# Editing a nanobody against a Sporosarcina helix-turn-helix protein

The target was a helix-turn-helix domain containing protein from an unclassified Sporosarcina.

Target sequence: MVSARHEPTILILEDIEIKWTWKESELLHFREMWDDGVPINDLARELKTNRRSVALLVMDQEMKGEIGQRKFGLWGN

Starting nanobody, numbered sequentially along the chain: QVQLQESGGGLVQAGESLRLSCAASGGTSSLIVMGWFRQAPGKEREFVASIVVGLGPTYAMDFVKGRFTISRDNSKNTLYLQMNSLKPEDTAVYYCAALADDDDDDDFAAKSYWGQGTQVTVSS

This is the structural model for those sequences.
């Protein structure tokens, strides 16, 4: 039997720009701005990334308990 | 300019379900986030749930998690709120909201757009 021992893998979302890794300093800055009510568009601008990446960061940080919910969600203030 | 029109509100019994719709028109290519707020009589307007246009990450307040589901049909530019297990405490005017880039803004805030609201009344 000369079958491949590896099943091929497919990378998904490879054409969508996502910031997957974050420096600790960036996370601290994100949390400050989140707690200050900064809206998602301004979060993305200040963190020099796109809105999708920030939205994923929000989900991750809330799930980990590093940020709380805020009254106006992604709208801020 | 984005225009938002809610529909689907009404009178239901406690424990029943209702689905709200919000049709978006106008400069919809600039939409960043869409969501739902609600305002009960004598209370402040409060955030319920949002969805990021595109990939679709959602964000919902704990008081509706498990009962309400936000979703969007990108091909129709229509936002939905599926509300299950409704309680009298959910009685409110529900507003569709959107954040969009403003081509004329100088860089500091997305422009907010609001619908006129749809009444949801849940009787016991």
């Amino acid at each position: 039997m000369v079958s491949a021992r590896h099943e091929p893998t497919i990378l998904i979302l490879e054409d969508i720009e996502i910031k997957w890794t974050w420096k600790e300093s960036e996370l601290l800055h994100f949390r400050e701005m989140w707690d200050d009510g900064v809206p998602i568009n301004d979060l993305a601008r200040e963190l020099k990334t796109n809105r999708r990446s920030v939205a994923l960061l929000v989900m991750d940080q809330e799930m980990k308990g590093e940020i709380g919910q805020r009254k106006f969600g992604l709208w801020g203030n | 300019q984005v225009q938002l029109q809610e529909s689907g509100g009404g009178l239901v019994q406690a424990g029943e379900s209702l689905r709200l719709s919000c049709a978006a028109s106008g400069g919809t290519s600039s939409l960043i986030v869409m969501g739902w707020f609600r305002q009960a009589p004598g209370k402040e307007r409060e955030f319920v749930a949002s969805i990021v246009v595109g990939l679709g990450p959602t964000y919902a307040m704990d008081f509706v998690k498990g009962r309400f589901t936000i979703s969007r049909d990108n091909s129709k530019n229509t936002l939905y709120l599926q509300m299950n297990s409704l309680k009298p405490e959910d009685t409110a005017v529900y507003y569709c909201a959107a954040l969009a880039d403003d081509d004329d803004d100088d860089d500091f805030a997305a422009k907010s757009y609001w619908g006129q609201g749809t009444q949801v009344t849940v009787s016991s």

All structures and binding outcomes described here were computed predictions, not measurements.

## Round 1: V52W, V53W and D107F

With V52W and V53W in CDR2 and D107F in CDR3, the nanobody ranked worse than the starting design, which remained the current lead. Its V52 had rested against target A55, while V53 and D107 only grazed target R52 and R45, respectively. The variant could not be placed reliably on the target, so there were no new contacts to read. Adjacent tryptophans may have crowded the loop, but no single edit could be blamed.

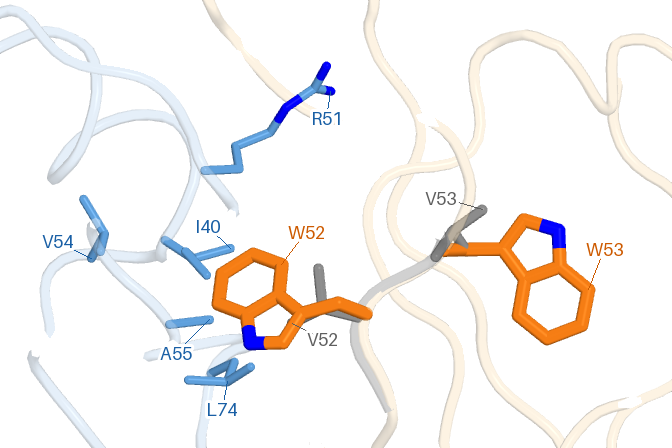
V52W and V53W, with the variant laid onto the earlier pose near target I40, R51, V54, A55 and L74; old side chains are gray, new ones orange and target residues blue. Only one of the repeated predictions is pictured each time, with dashes for its possible hydrogen bonds; only those that persist from model to model count as bonds in the text.

## Round 2: I32R

The CDR1 edit I32R left predicted binding essentially unchanged and was not kept. Isoleucine had packed against target R51, and arginine still did, though it brought like charges together. Elsewhere, binder Y59 gained a hydrogen bond to target E62 and binder D62 lost one to target Q69. Arginine's long aliphatic stem could presumably stand in for isoleucine, but offered no advantage.

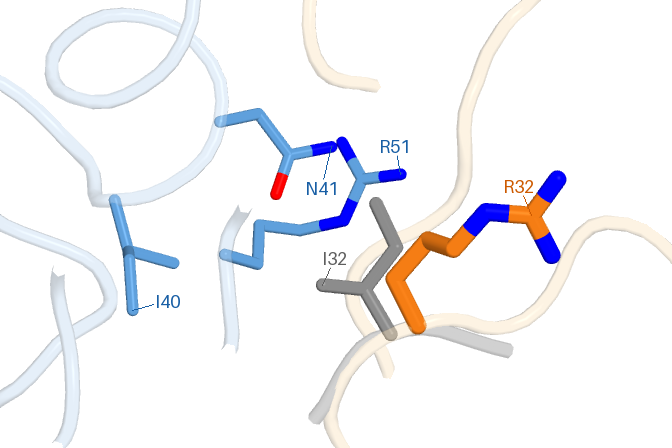
I32R beside target I40, N41 and R51.

## Round 3: G54T, L99Y and F108A

Combining G54T in CDR2 with L99Y and F108A in CDR3 was predicted to weaken binding, so the current lead stayed. Binder L99 had packed against target W75, whereas G54 merely brushed target R52 and F108 skimmed target D42 and R45. No trustworthy pose emerged for the variant. L99 had the most substantial contact to lose, which made it a suspect, though nothing isolated it.

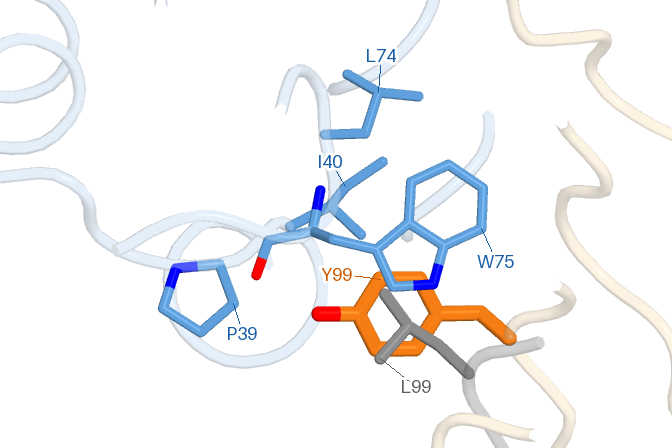
L99Y with target P39, I40, L74 and W75.

## Round 4: S50Y

S50Y, in CDR2, was predicted to improve binding greatly, and the variant became the current lead. Serine had touched only target W75. Tyrosine reached further, packing against target A55, M59 and L74 and hydrogen bonding to the A55 backbone. The ring probably filled a hydrophobic space between the target's helix and its C-terminal loop, while the hydroxyl found a polar partner.

The surroundings adjusted too. Binder L31 and I32 engaged target R52, and binder E46 met target K71. Meanwhile, binder V33 and Y59 lost their packing against target W75 and W34, respectively, and binder D62 gave up a hydrogen bond to target Q69.

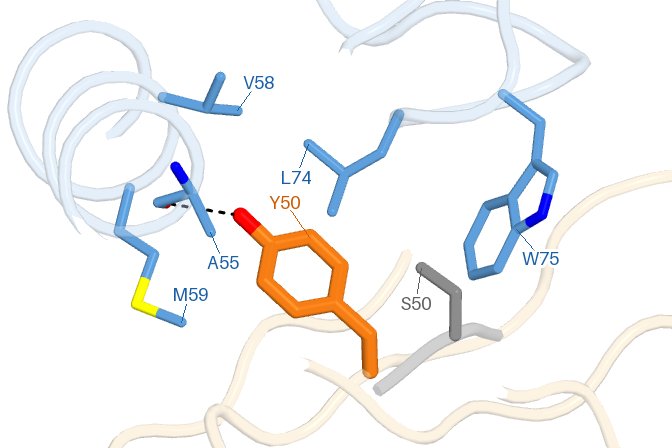
S50Y among target A55, V58, M59, L74 and W75.

## Round 5: G54D, F108A and K111D

The variant carrying G54D in CDR2 and F108A and K111D in CDR3 ranked better and took over as the current lead. Neither G54 nor K111 had held a steady contact, and their replacements only just reached the target, D54 at I16 and D111 at R51. Binder F108 had by now formed a backbone hydrogen bond to target R51, which A108 did not keep, and the bond from binder L31 to target R52 also went.

These contacts did not explain the gain. One possibility was electrostatic: adding aspartates and removing a lysine should suit a surface bearing target R51 and R52. The credit belonged to the set as a whole.

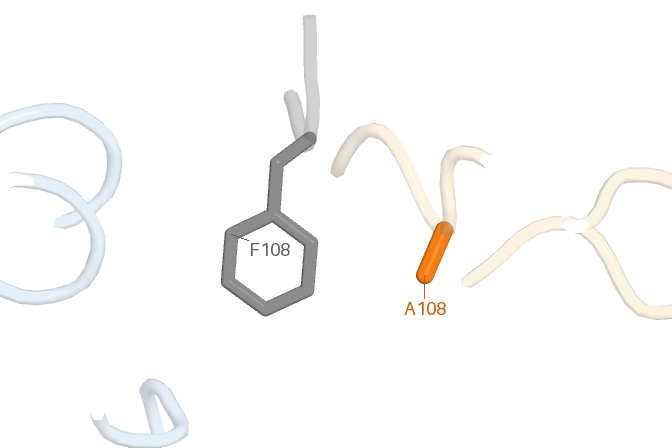
F108A, with the old binder laid onto the new pose and no target residue near enough to draw.

## Round 6: T58P, Y59F and D101S

Predicted binding fell sharply with T58P and Y59F in CDR2 and D101S in CDR3, and all three were discarded. Binder Y59 had packed against target M59, E62 and Q69 and hydrogen bonded to Q69; phenylalanine, lacking the hydroxyl, kept only M59. The salt bridge from binder D101 to target R51 became a hydrogen bond from serine. Proline lost the faint touch of T58 on target M59, and binder W114 left target W75. Weaker polar anchoring at separate sites could account for the drop, as could proline's restriction of the backbone.

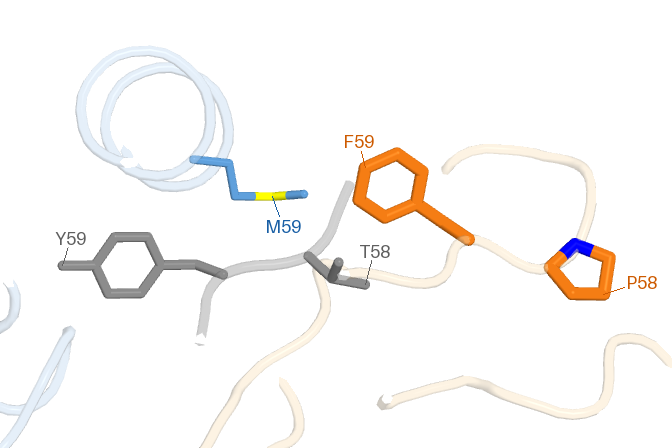
Y59F and T58P near target M59, with the old binder laid onto the new pose.

## Round 7: Y50N

Y50N alone was predicted to impair binding, so the current lead kept its tyrosine. Asparagine scarcely reached target L74, and it lost the packing against target A55 and M59 along with the hydrogen bond to the A55 backbone. Binder L55 shifted from target I18 to L56, and binder D111 met target N41, without making up the difference. In this background, a small polar side chain apparently left the hydrophobic space underfilled.

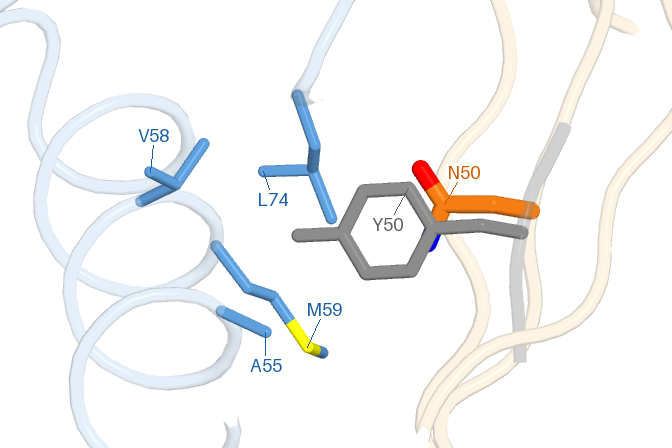
Y50N with target A55, V58, M59 and L74.

## Round 8: V52W, P57R and S112D

Together, V52W and P57R in CDR2 and S112D in CDR3 were predicted to strengthen binding, giving a new current lead. Binder V52 had been lying against target R52, whereas tryptophan spread across target A55, L56 and M59. Binder P57 had packed against target L56 and M59; arginine lay along M59 and M63 and formed a salt bridge with target E62. At binder position 112, a hydrogen bond to target W75 gave way to a salt bridge with target R51.

Binder Y50 also changed partners, leaving target A55 and M59 to pack against W75 and hydrogen bond to E62, and binder V33 regained target W75. Broader helix coverage and matched charges both plausibly helped, though their shares could not be separated. V52W had also appeared in round 1, so its effect seemed to depend on its companions.

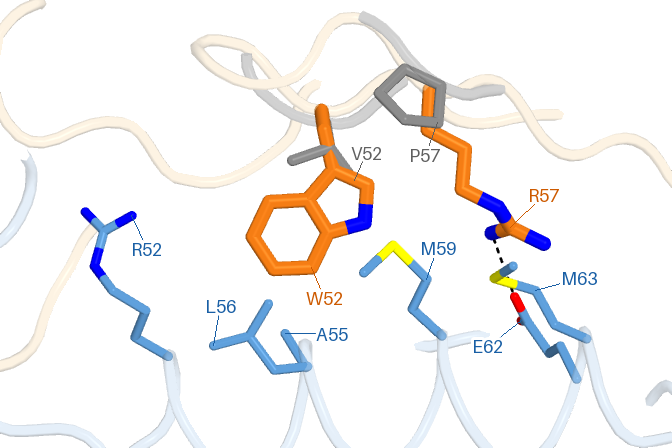
V52W and P57R along target R52, A55, L56, M59, E62 and M63, with the old binder laid onto the new pose.

## Round 9: L55I

L55I, in CDR2, ranked about level with the current lead and was not adopted. Leucine had packed against target M59, which isoleucine only grazed. Loosening this contact seemed to cost little when the side chain stayed hydrophobic and similar in size.

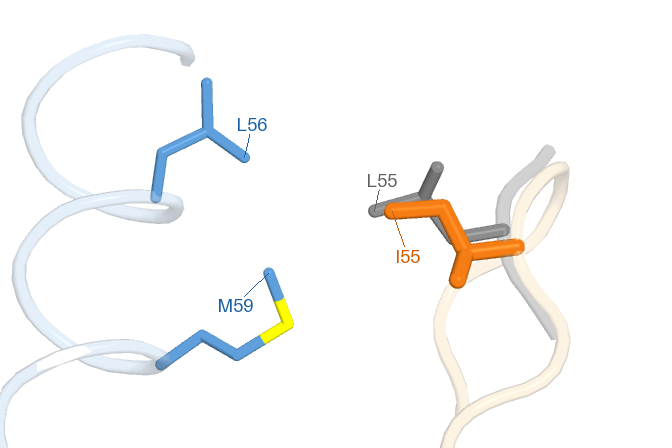
L55I near target L56 and M59.

## Round 10: L31Y, L55D and L99I

The combination of L31Y in CDR1, L55D in CDR2 and L99I in CDR3 ranked far worse and was dropped. Tyrosine, like L31, hardly touched target R52. Aspartate at binder position 55 lost target M59 entirely. Isoleucine at 99 kept target I40 and W75 but exchanged R51 for L74. Binder Y50 lost its hydrogen bond to target E62, while binder D54 gained a salt bridge to target R52. A charge beside a hydrophobic patch and altered branching at 99 were both credible causes.

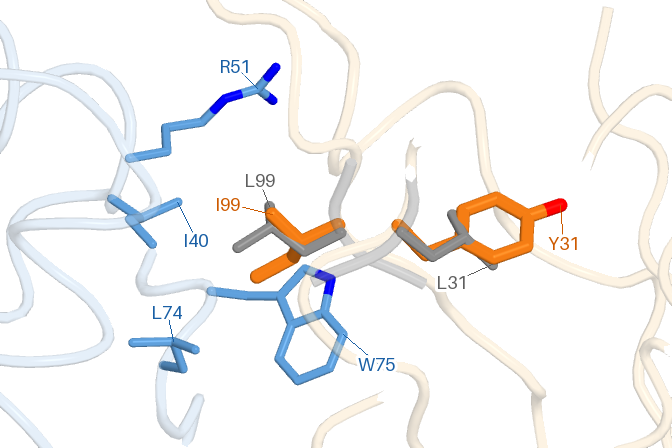
L99I and L31Y with target I40, R51, L74 and W75.

## Round 11: I32S, L55F and L99V

I32S in CDR1, L55F in CDR2 and L99V in CDR3 were jointly predicted to impair binding severely, leaving the current lead in place. Binder I32 had packed against target R51 and R52, L55 against target M59, and L99 against target I40, R51 and W75. The variant's pose was too uncertain to interpret. Shrinking both I32 and L99 may have removed support around target R51, although the bulkier F55 could also have contributed.

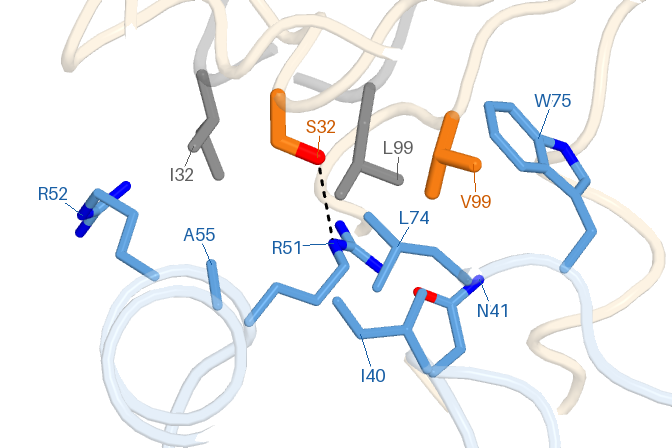
L99V and I32S with target I40, N41, R51, R52, A55, L74 and W75.

## Round 12: L31A, Y59L and D102E

Predicted binding was reduced by L31A in CDR1, Y59L in CDR2 and D102E in CDR3, and none was retained. Alanine lost only a marginal contact with target R52. Leucine at 59 still packed against target E62 but, like phenylalanine earlier, neither touched nor hydrogen bonded to target Q69. Glutamate at 102 preserved the packing against target N50 and R51 and the R51 salt bridge, yet lost aspartate's hydrogen bond to the R51 backbone. The missing hydrogen bonds were the likeliest explanation, with glutamate perhaps too long for the same geometry.

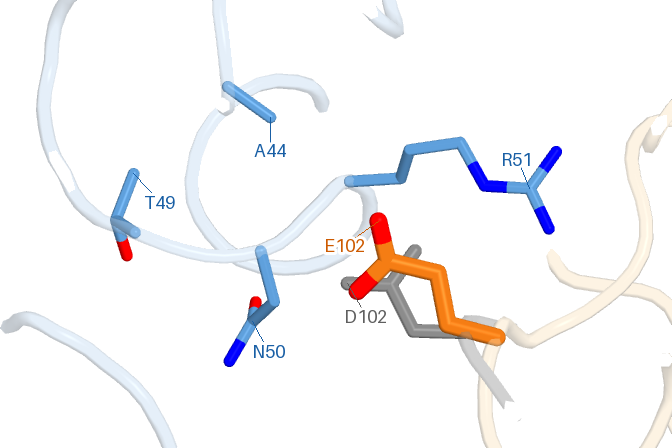
D102E beside target A44, T49, N50 and R51.

## Round 13: A110S

The CDR3 edit A110S made no appreciable difference to predicted binding and was not carried forward. Neither alanine nor serine held a steady contact with the target, so the added hydroxyl presumably had nothing there to act on.

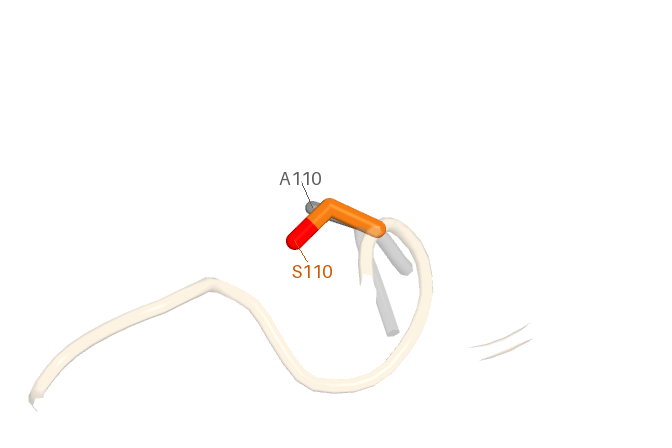
A110S, with no target residue close enough to show.

## Round 14: I32M, Y50N and A108I

With I32M in CDR1, Y50N in CDR2 and A108I in CDR3, predicted binding was about unchanged, and the current lead stood. Methionine packed against target R51 and R52 as isoleucine had, and position 108 stayed out of steady contact. Asparagine at 50 kept target W75 but lost L74 and the hydrogen bond to target E62. Meanwhile, binder W52 traded packing against target L56 for a hydrogen bond to the A55 backbone, binder L99 picked up target L74, and binder D62 packed against target Q69.

Y50N had been costly in round 7. Here W52 and L99 may have taken over tyrosine's former roles, although the accompanying edits could also have offset a loss.

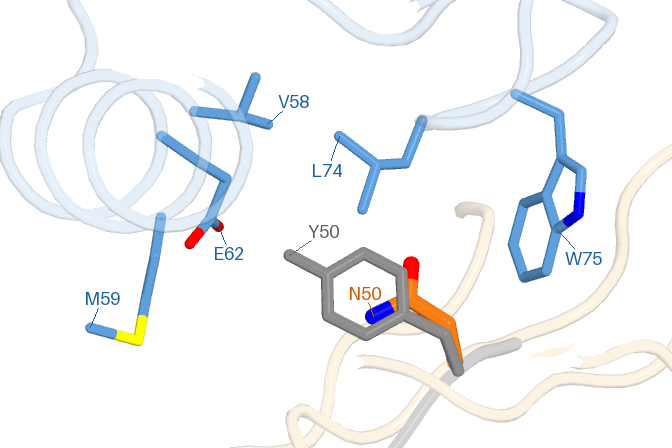
Y50N with target V58, M59, E62, L74 and W75.

## Round 15: W52F, R57S and D111F

W52F and R57S in CDR2, together with D111F in CDR3, were predicted to weaken binding markedly and were rejected. Phenylalanine at 52 kept target A55 and M59 but missed L56. Serine at 57 retained target M59 while losing M63 and the E62 salt bridge. Binder D111 had by now formed a salt bridge with target R51; phenylalanine could only pack against R51 and N41. Binder Y50 also left target W75. New contacts from binder D54 to target R52 and binder W114 to target W75 did not compensate. The result suggested that charge pairing and helix coverage mattered, without separating them.

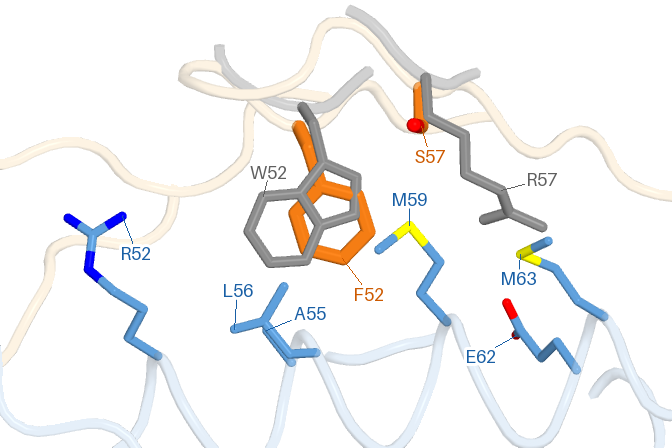
W52F and R57S along target R52, A55, L56, M59, E62 and M63.

## Round 16: D101V

D101V, in CDR3, ranked worse, and the current lead kept its aspartate. In that design, D101 formed a salt bridge with target R52 and used its backbone to hydrogen bond to target R51. Valine lost both and simply packed against R52. As a lone edit, it gave the clearest evidence that this position benefited from an acid facing the arginines, consistent with the round that included D101S.

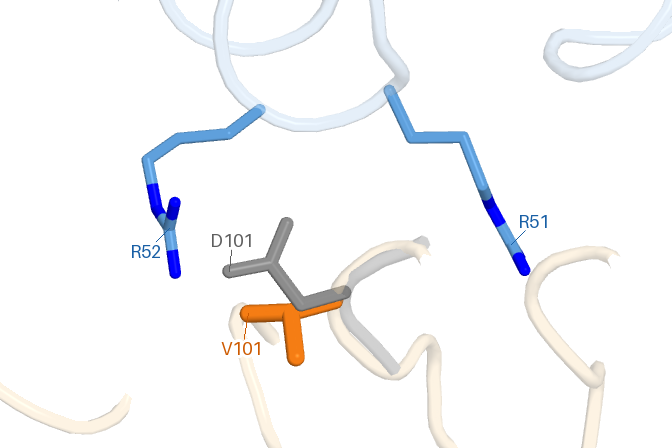
D101V beside target R51 and R52.

## The final design

The best design was the one from round 8, which ranked far better than the start and had a confidently predicted interface. It carried S50Y, V52W, G54D, P57R, F108A, K111D and S112D.

Final sequence: QVQLQESGGGLVQAGESLRLSCAASGGTSSLIVMGWFRQAPGKEREFVAYIWVDLGRTYAMDFVKGRFTISRDNSKNTLYLQMNSLKPEDTAVYYCAALADDDDDDDAAADDYWGQGTQVTVSS

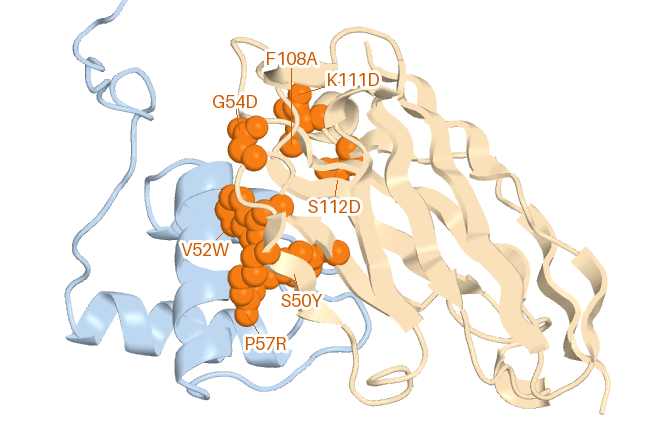
The whole final complex, with the target in pale blue, the binder in pale orange and side chains that differ from the start as orange spheres.

## What this target wants from a binder

The predictions favored acidic CDR3 side chains around target R51 and R52, supplied by binder D101, D102, D111 and D112. Binder I32 and L99 packed beside them. Position 32 appeared to accept other long side chains, whereas every variant that replaced L99 ranked worse, always alongside other edits.

For the hydrophobic surface formed by target A55, L56, M59, L74 and W75, the predictions favored large aromatics at binder positions 50 and 52, with leucine or isoleucine at 55. Y50 gave the clearest single gain, though it seemed less essential once W52 was present. Binder R57 complemented target E62, and the Y59 hydroxyl offered a partner for target Q69. Framework residues F37, E44, E46 and F47 held the target loop from K71 to W75, but were never varied.

The changes to avoid, by these predictions, were removing charges that paired with target R51, R52 or E62, losing the hydrogen bonds of binder Y59 and D102, and shrinking the side chains that covered the hydrophobic surface. Most of those warnings came from combined edits, so they described patterns more firmly than individual residues.